# Minibinder mutations against a Loigolactobacillus nuclear transport factor 2 family protein

Target sequence: MEAELTLVKTMLNTILTHQELTRLDEFFHPAFIAVLNGENINRTRYIERLTDLKTSNADITDLKIRDLFWSEKGAVTAHYIALITPENGRIDQVDVLALWQFKAGKLIFVNEVAWPLSPVAADFAADRTFIHQYII

Starting minibinder: MGIELDMKSDNLFDQIFKILLDFKNGKIKLTPDDLVKIDIAKEKLSDKLDKFLRRNSVEDINKFINAMQVEVKALGKVPPEERKKLMKELWDKA

Backbone model:
Amino acid sequence: MEAELTLVKTMLNTILTHQELTRLDEFFHPAFIAVLNGENINRTRYIERLTDLKTSNADITDLKIRDLFWSEKGAVTAHYIALITPENGRIDQVDVLALWQFKAGKLIFVNEVAWPLSPVAADFAADRTFIHQYII
Amino acid sequence: MGIELDMKSDNLFDQIFKILLDFKNGKIKLTPDDLVKIDIAKEKLSDKLDKFLRRNSVEDINKFINAMQVEVKALGKVPPEERKKLMKELWDKA
């Protein structure tokens, strides 16, 4: 319970916010599988997406955790908002719901949906924040 | 006129995604007042999600995430190259 919560919280900070990708093996089981917005992604593809994000100059500059709690059967539920600064410099917000599962003290599975909070039409001529839907 | 959102409905998530999809597909335009309504609705949805997640089983949370993935996937149907072009055009205008 406490170890699983700490693992997810530490992973979100280390991997997503700070992009310390050399530390991936501390968190992710060799057999890790993700479902991201309905797409099944094995560990190799998941790491490739994290690496692509890091090299694209799109940064997650902050995570606002709304809730993070242990559920029955040893799963951790996470609800957080990621503040993303894409390559074009516009700040965007993505709402994330994720259900994490564990094996041998590491992350073995996540079922995740990421939802943009603020699409803004350029037609308003106001400098509003744009949502980068291609990050998914 | 303006968009209509039922903030008390159990389908608020579906309403928001339909509006975003219609906007992305060019079927509607969004006014500044519409953007305020959307921002309020998203915060109400986030509050509902916080309560829902704490009150439900892992199985029901998983089912809900799966349902949301269907809606998000529909929003992302624009091909990646077309998405990149659209984002570049919006960037250049700003």
């Amino acid at each position: 319970m406490e170890a699983e919560l700490t693992l997810v919280k530490t992973m979100l900070n280390t991997i997503l916010t700070h992009q310390e990708l050399t530390r991936l093996d501390e968190f992710f089981h060799p057999a890790f599988i993700a479902v991201l917005n309905g797409e099944n992604i094995n560990r190799t593809r998941y790491i490739e997406r994290l690496t692509d994000l890091k090299t694209s100059n799109a940064d997650i500059t902050d995570l606002k955790i709304r809730d993070l709690f242990w559920s029955e059967k040893g799963a951790v539920t996470a609800h957080y908002i990621a503040l993303i600064t894409p390559e074009n410099g516009r700040i965007d917000q993505v709402d994330v719901l994720a259900l994490w599962q564990f094996k041998a003290g590491k992350l073995i599975f996540v079922n995740e949906v990421a939802w943009p909070l603020s699409p803004v039409a350029a037609d308003f001529a106001a400098d509003r924040t744009f949502i980068h839907q291609y990050i998914i | 006129m303006g968009i209509e959102l039922d903030m008390k409905s159990d389908n608020l998530f579906d309403q928001i995604f339909k509006i975003l999809l219609d906007f992305k597909n060019g079927k509607i335009k969004l006014t500044p007042d519409d953007l305020v309504k959307i921002d309020i609705a998203k915060e109400k949805l986030s509050d509902k999600l916080d309560k829902f997640l704490r009150r439900n089983s892992v199985e029901d949370i998983n089912k809900f995430i799966n349902a949301m993935q269907v809606e998000v996937k529909a929003l992302g149907k624009v091909p990646p190259e077309e998405r990149k072009k659209l984002m570049k055009e919006l960037w250049d205008k700003a």

Every structure and binding outcome here is a computed prediction, with no experimental measurement behind it.

## Mutant 1: F13Y

Relative to the starting design, F13Y does not appreciably alter the predicted association with the target. In the binder's first helix, F13 rests against target W115. Tyrosine adds a polar hydroxyl and only grazes target W115 and R128. The pose shifts, and binder K42 and L45 lose their packing against W115, at no evident cost. The starting sequence remains the working design.

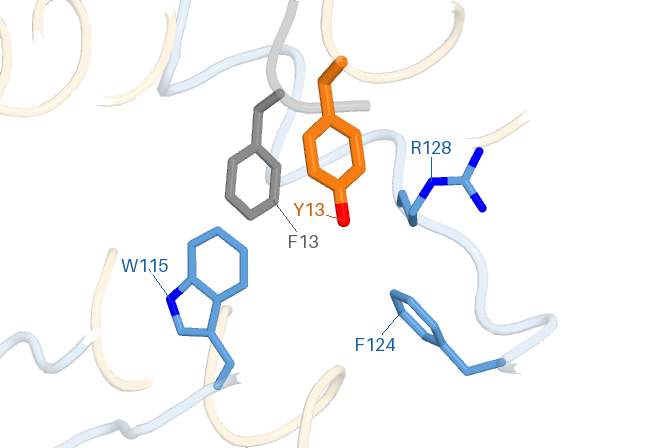
F13Y near target W115, F124 and R128, with the old binder laid onto the new pose, the old side chain gray, the new one orange and target residues blue. In every panel, a dashed line is a polar contact in that particular model; the text goes by what most predictions agree on, which may be fewer bonds.

## Mutant 2: L30V

As a result of L30V, predicted affinity roughly holds. Neither leucine nor the shorter valine makes lasting contact with the target from this binder loop, which may explain the tolerance. Binder K42 loses its packing against target W115, as does binder D50 against target R66. The mutation is not kept.

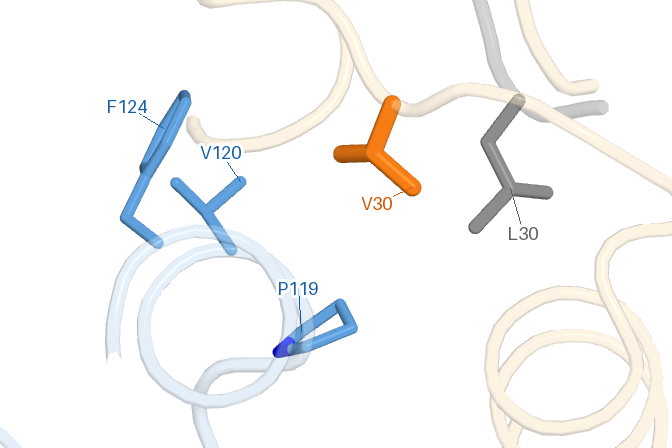
L30V with target P119, V120 and F124.

## Mutant 3: Q15E

Against the target, the Q15E mutant is predicted to perform better than the working design. The mutation adds a negative charge to helix 1, where neither side chain steadily touches the target, so any benefit is presumably indirect. In a shifted pose, binder D39, L49 and M87 gain contact with target P119, W115 and F124, respectively. Target R66 loses its salt bridge with binder E43 and its packing with binder S46. This mutant becomes the working design.

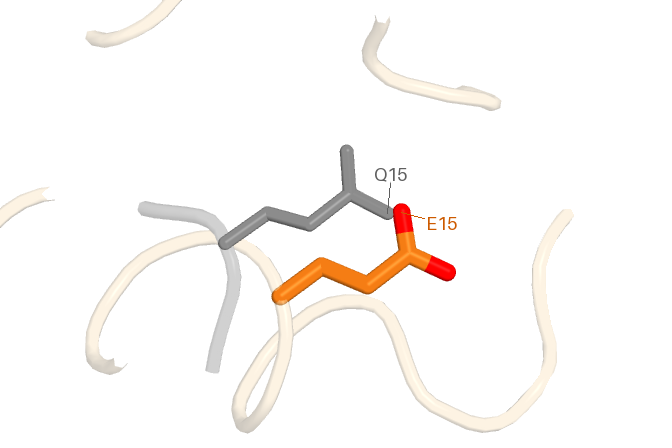
Q15E, with no target residue close enough to draw.

## Mutant 4: Q69L

Relative to the working design, Q69L is predicted to bind far worse. Binder Q69, in helix 4, lies against target N37, G38 and V113 while hydrogen bonding to target N111 and the backbone of E112. Leucine preserves the packing but cannot form those bonds, and the pose moves. The likely lesson is that this site needs a polar amide as well as bulk. Q69 stays.

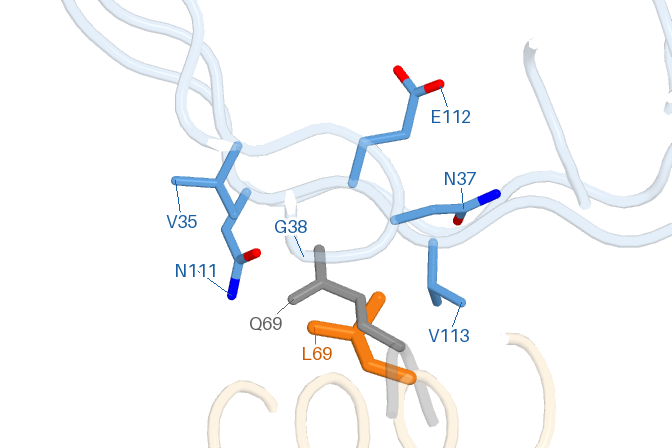
Q69L with target V35, N37, G38, N111, E112 and V113.

## Mutant 5: I38V

Relative to the working design, I38V weakens the modelled association with the target. The mutation trims a methyl group from binder helix 2. Neither residue has a persistent target contact, so the contacts do not explain the loss. I38 is retained.

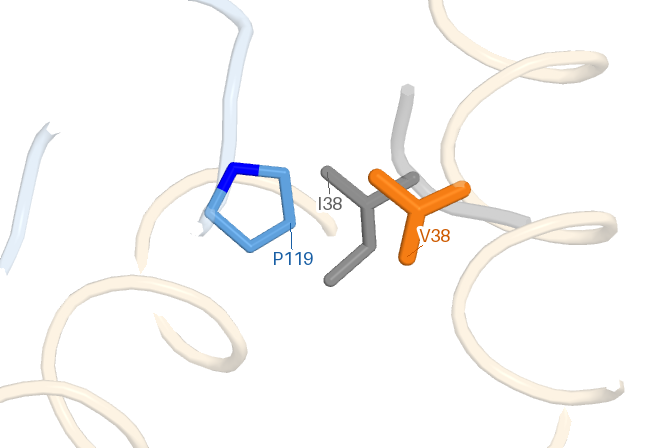
I38V near target P119, with the old binder laid onto the new pose.

## Mutant 6: N66Q

As a result of N66Q, predicted affinity decreases. Binder N66, in helix 4, hydrogen bonds to target N111. Glutamine offers the same amide on a longer side chain, yet only brushes N111, suggesting that reach matters here. The pose also shifts, separating binder D39 from target P119 and binder L49 from target W115. The working design is unchanged.

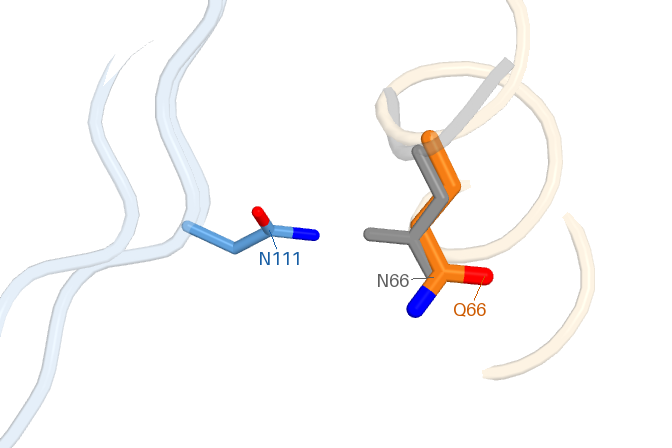
N66Q with target N111.

## Mutant 7: D50E, R54E and V58F

Against the target, the D50E/R54E/V58F mutant is predicted to perform far worse than the working design. In binder helix 3, E50 keeps the salt bridge to target R66 but lacks the hydrogen bond D50 makes to target H79. R54E replaces a salt bridge to target D67 with a close approach of like charges, and gives up packing against target F69.

In helix 4, V58 touches target S71 and A75 and hydrogen bonds through its backbone to target E72. The bulkier F58 loses that bond and meets target K73, A75 and L99 in a shifted pose. Charge repulsion is a plausible contributor, but the mutations cannot be judged separately here. None is kept.

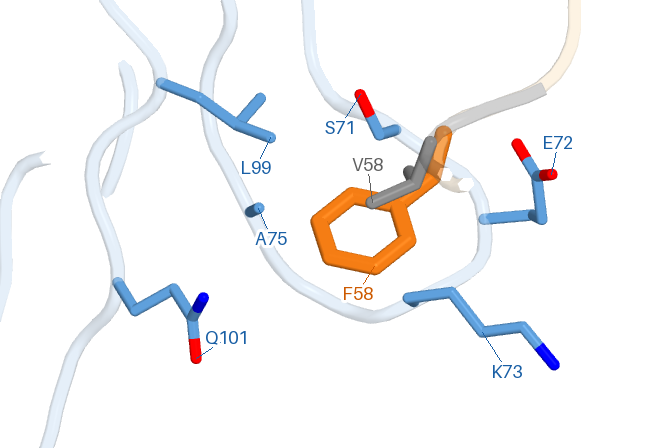
V58F with target S71, E72, K73, A75, L99 and Q101.

## Mutant 8: M87V

Relative to the working design, M87V is expected to bind worse. From binder helix 5, methionine reaches target F124, whereas the short, branched valine finds no stable partner. The pose changes, bringing binder F13 and L20 against target L117, but these new contacts apparently fail to compensate. M87 stays.

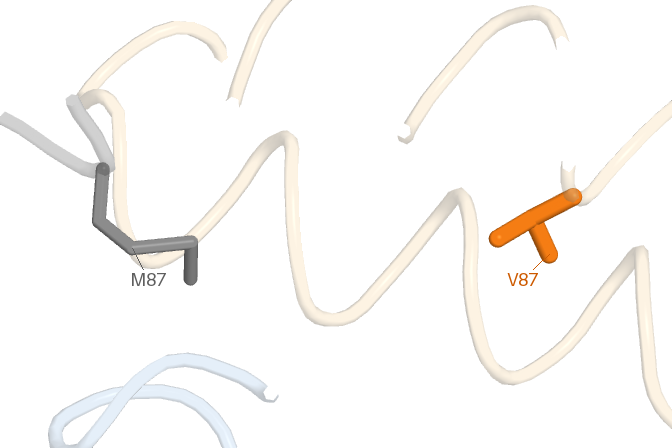
M87V, with the old binder laid onto the new pose and no target residue close enough to draw.

## Mutant 9: R54L, E59D and E81G

Relative to the working design, R54L, E59D and E81G together weaken the predicted association. Binder L54 preserves contact with target F69 but has no charge to pair with target D67. Shortening binder E59 in helix 4 removes its salt bridge to target K73. Position 81, in helix 5, has no regular target contact before or after. The pose shifts, and the lost charge pairs may account for the decline, though no mutation is isolated. All are dropped.

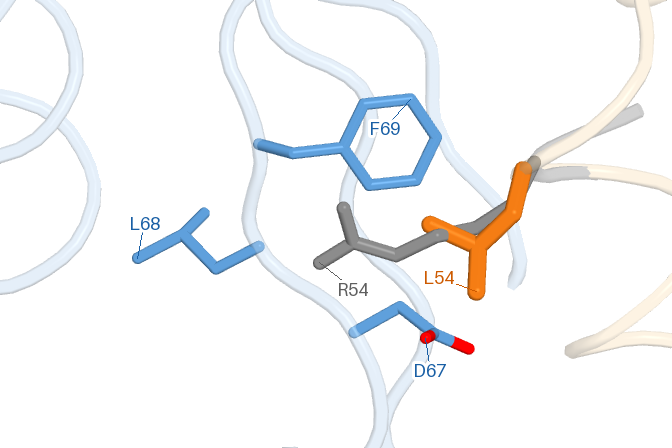
R54L with target D67, L68 and F69.

## Mutant 10: R54I

As a result of R54I, computed affinity decreases. Like leucine, isoleucine at this binder position still leans on target F69 but forfeits the salt bridge to target D67, and the pose moves. With the mutation now made alone, the inference is firmer: hydrophobic contact does not replace arginine's charge pairing. R54 is retained.

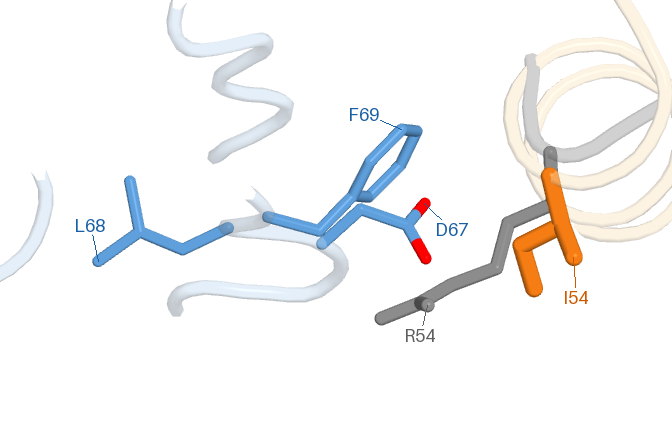
R54I with target D67, L68 and F69.

## Mutant 11: V58I

Against the target, the V58I mutant is predicted to perform worse than the working design. The larger binder side chain keeps target S71 and A75 and adds K73 and L99, but the backbone hydrogen bond to target E72 disappears. In the shifted pose, binder D39 leaves target P119 and binder M87 leaves target F124. Extra bulk here may disturb how the binder seats. V58 stays.

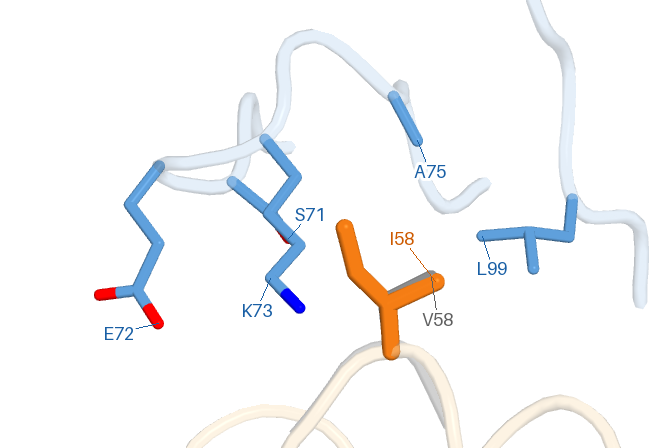
V58I with target S71, E72, K73, A75 and L99.

## Mutant 12: R54K, V58Y and M68W

Relative to the working design, the R54K/V58Y/M68W mutant is predicted to bind far worse. Binder K54 remains positive but makes only marginal contact with target D67 and loses target F69. Y58 keeps the backbone bond to target E72, adds contact with K73 and L99, and hydrogen bonds to target Q101. In helix 4, W68 touches target V113 and W115, as methionine does.

The pose shifts, placing binder D50 near the like charge of target D67. Blame cannot be assigned to one mutation, although the result fits a preference for arginine at 54 and a small residue at 58. None is carried forward.

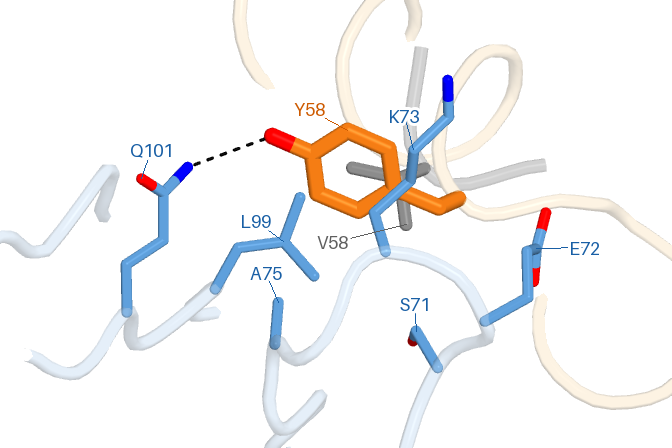
V58Y with target S71, E72, K73, A75, L99 and Q101.

## Mutant 13: F17V

Relative to the working design, F17V weakens the computed association with the target. The ring of F17, in binder helix 1, sits against target W115. Valine makes no sustained target contact, and binder V58 also loses target S71. Lost aromatic packing is a reasonable explanation in this pose. F17 is retained.

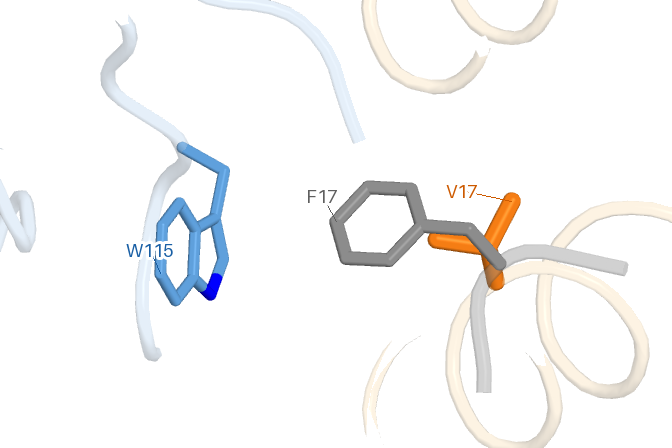
F17V with target W115.

## Mutant 14: L35Q

As a result of L35Q, predicted affinity decreases. Binder L35, in helix 2, only skims target V120 and A121, and polar glutamine loses even that. The pose shifts: binder E43 and S46 regain target R66, while binder D39 and M87 lose target P119 and F124. So light an original contact leaves the cause uncertain. The working design stands.

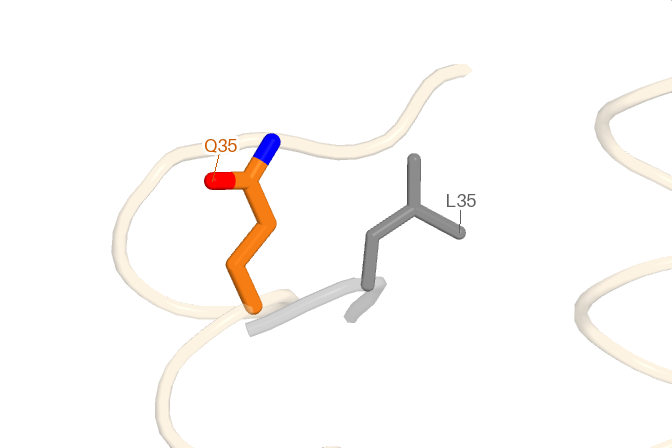
L35Q, with the old binder laid onto the new pose and no target residue close enough to draw.

## Mutant 15: D33E, L45A and K77S

Against the target, the D33E/L45A/K77S mutant is predicted to perform better than the working design. Binder positions 33, in helix 2, and 77, in helix 4, have no steady target contact in either version. L45A removes a loop side chain's faint contact with target W115. Elsewhere, binder L49 gains packing against target L97, and binder K84 against target D127. The benefit seems indirect and cannot be credited to any single mutation. All three enter the working design.

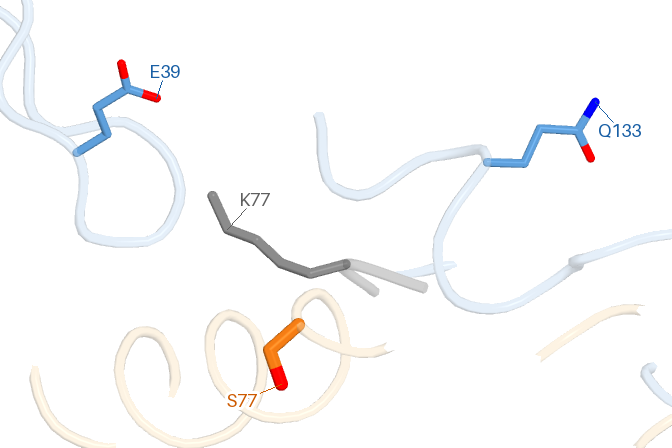
K77S with target E39 and Q133.

## Mutant 16: V78I

Relative to the working design, V78I is predicted to bind far better. It adds a methyl group in a binder loop, and neither residue consistently touches the target. The pose rearranges: binder K42 settles against target W115, binder E43 meets target L117, and binder S46 hydrogen bonds to target R66. Meanwhile, binder F13 and F17 leave W115, and D39 leaves target P119. The gain may come from this reseating, though the contacts do not show how isoleucine causes it. V78I is kept.

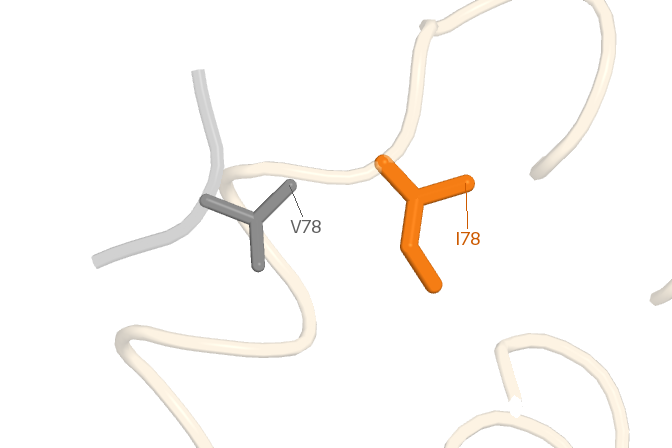
V78I, with the old binder laid onto the new pose and no target residue close enough to draw.

## The resulting design

The best design overall carries Q15E, D33E, L45A, K77S and V78I. It is predicted to bind far better than the start, with a confidently modelled interface.

Final sequence: MGIELDMKSDNLFDEIFKILLDFKNGKIKLTPEDLVKIDIAKEKASDKLDKFLRRNSVEDINKFINAMQVEVKALGSIPPEERKKLMKELWDKA

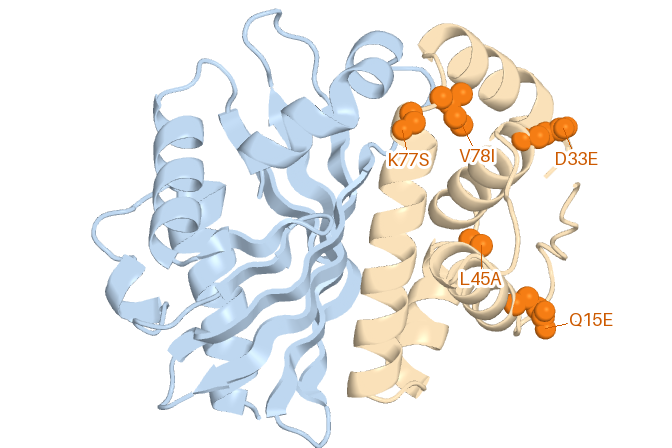
The whole final complex, with the target pale blue, the binder pale orange and side chains that differ from the start as orange spheres.

## What the predictions favor

The predictions favor binder helices 3 and 4 lying across the target's strands with a hydrophobic center. Binder L53, I61, F64 and I65 cover target F69, L97 and V113, while M68 and V72 meet target V113 and W115. Farther out, binder K42 touches target W115, W91 touches target P119, and D39 pairs with target R128.

Around that center, the models prefer polar side chains of the right length. Binder N62, N66 and Q69 all hydrogen bond to target N111, and Q69 also reaches the target's E112 backbone. Binder R54 both pairs with target D67 and lies against F69. Binder S46 and D50 hydrogen bond to target R66 and H79, respectively.

The predictions argue against leucine at binder position 69, a longer amide at 66, replacing arginine at 54, or enlarging V58. Valine at 17, 38 or 87 and glutamine at 35 are also disfavored, at least before the final change of pose. Every retained mutation lies where direct contact is faint or absent, so the favored approach is to preserve the central contacts and explore surrounding positions that may change how the binder sits.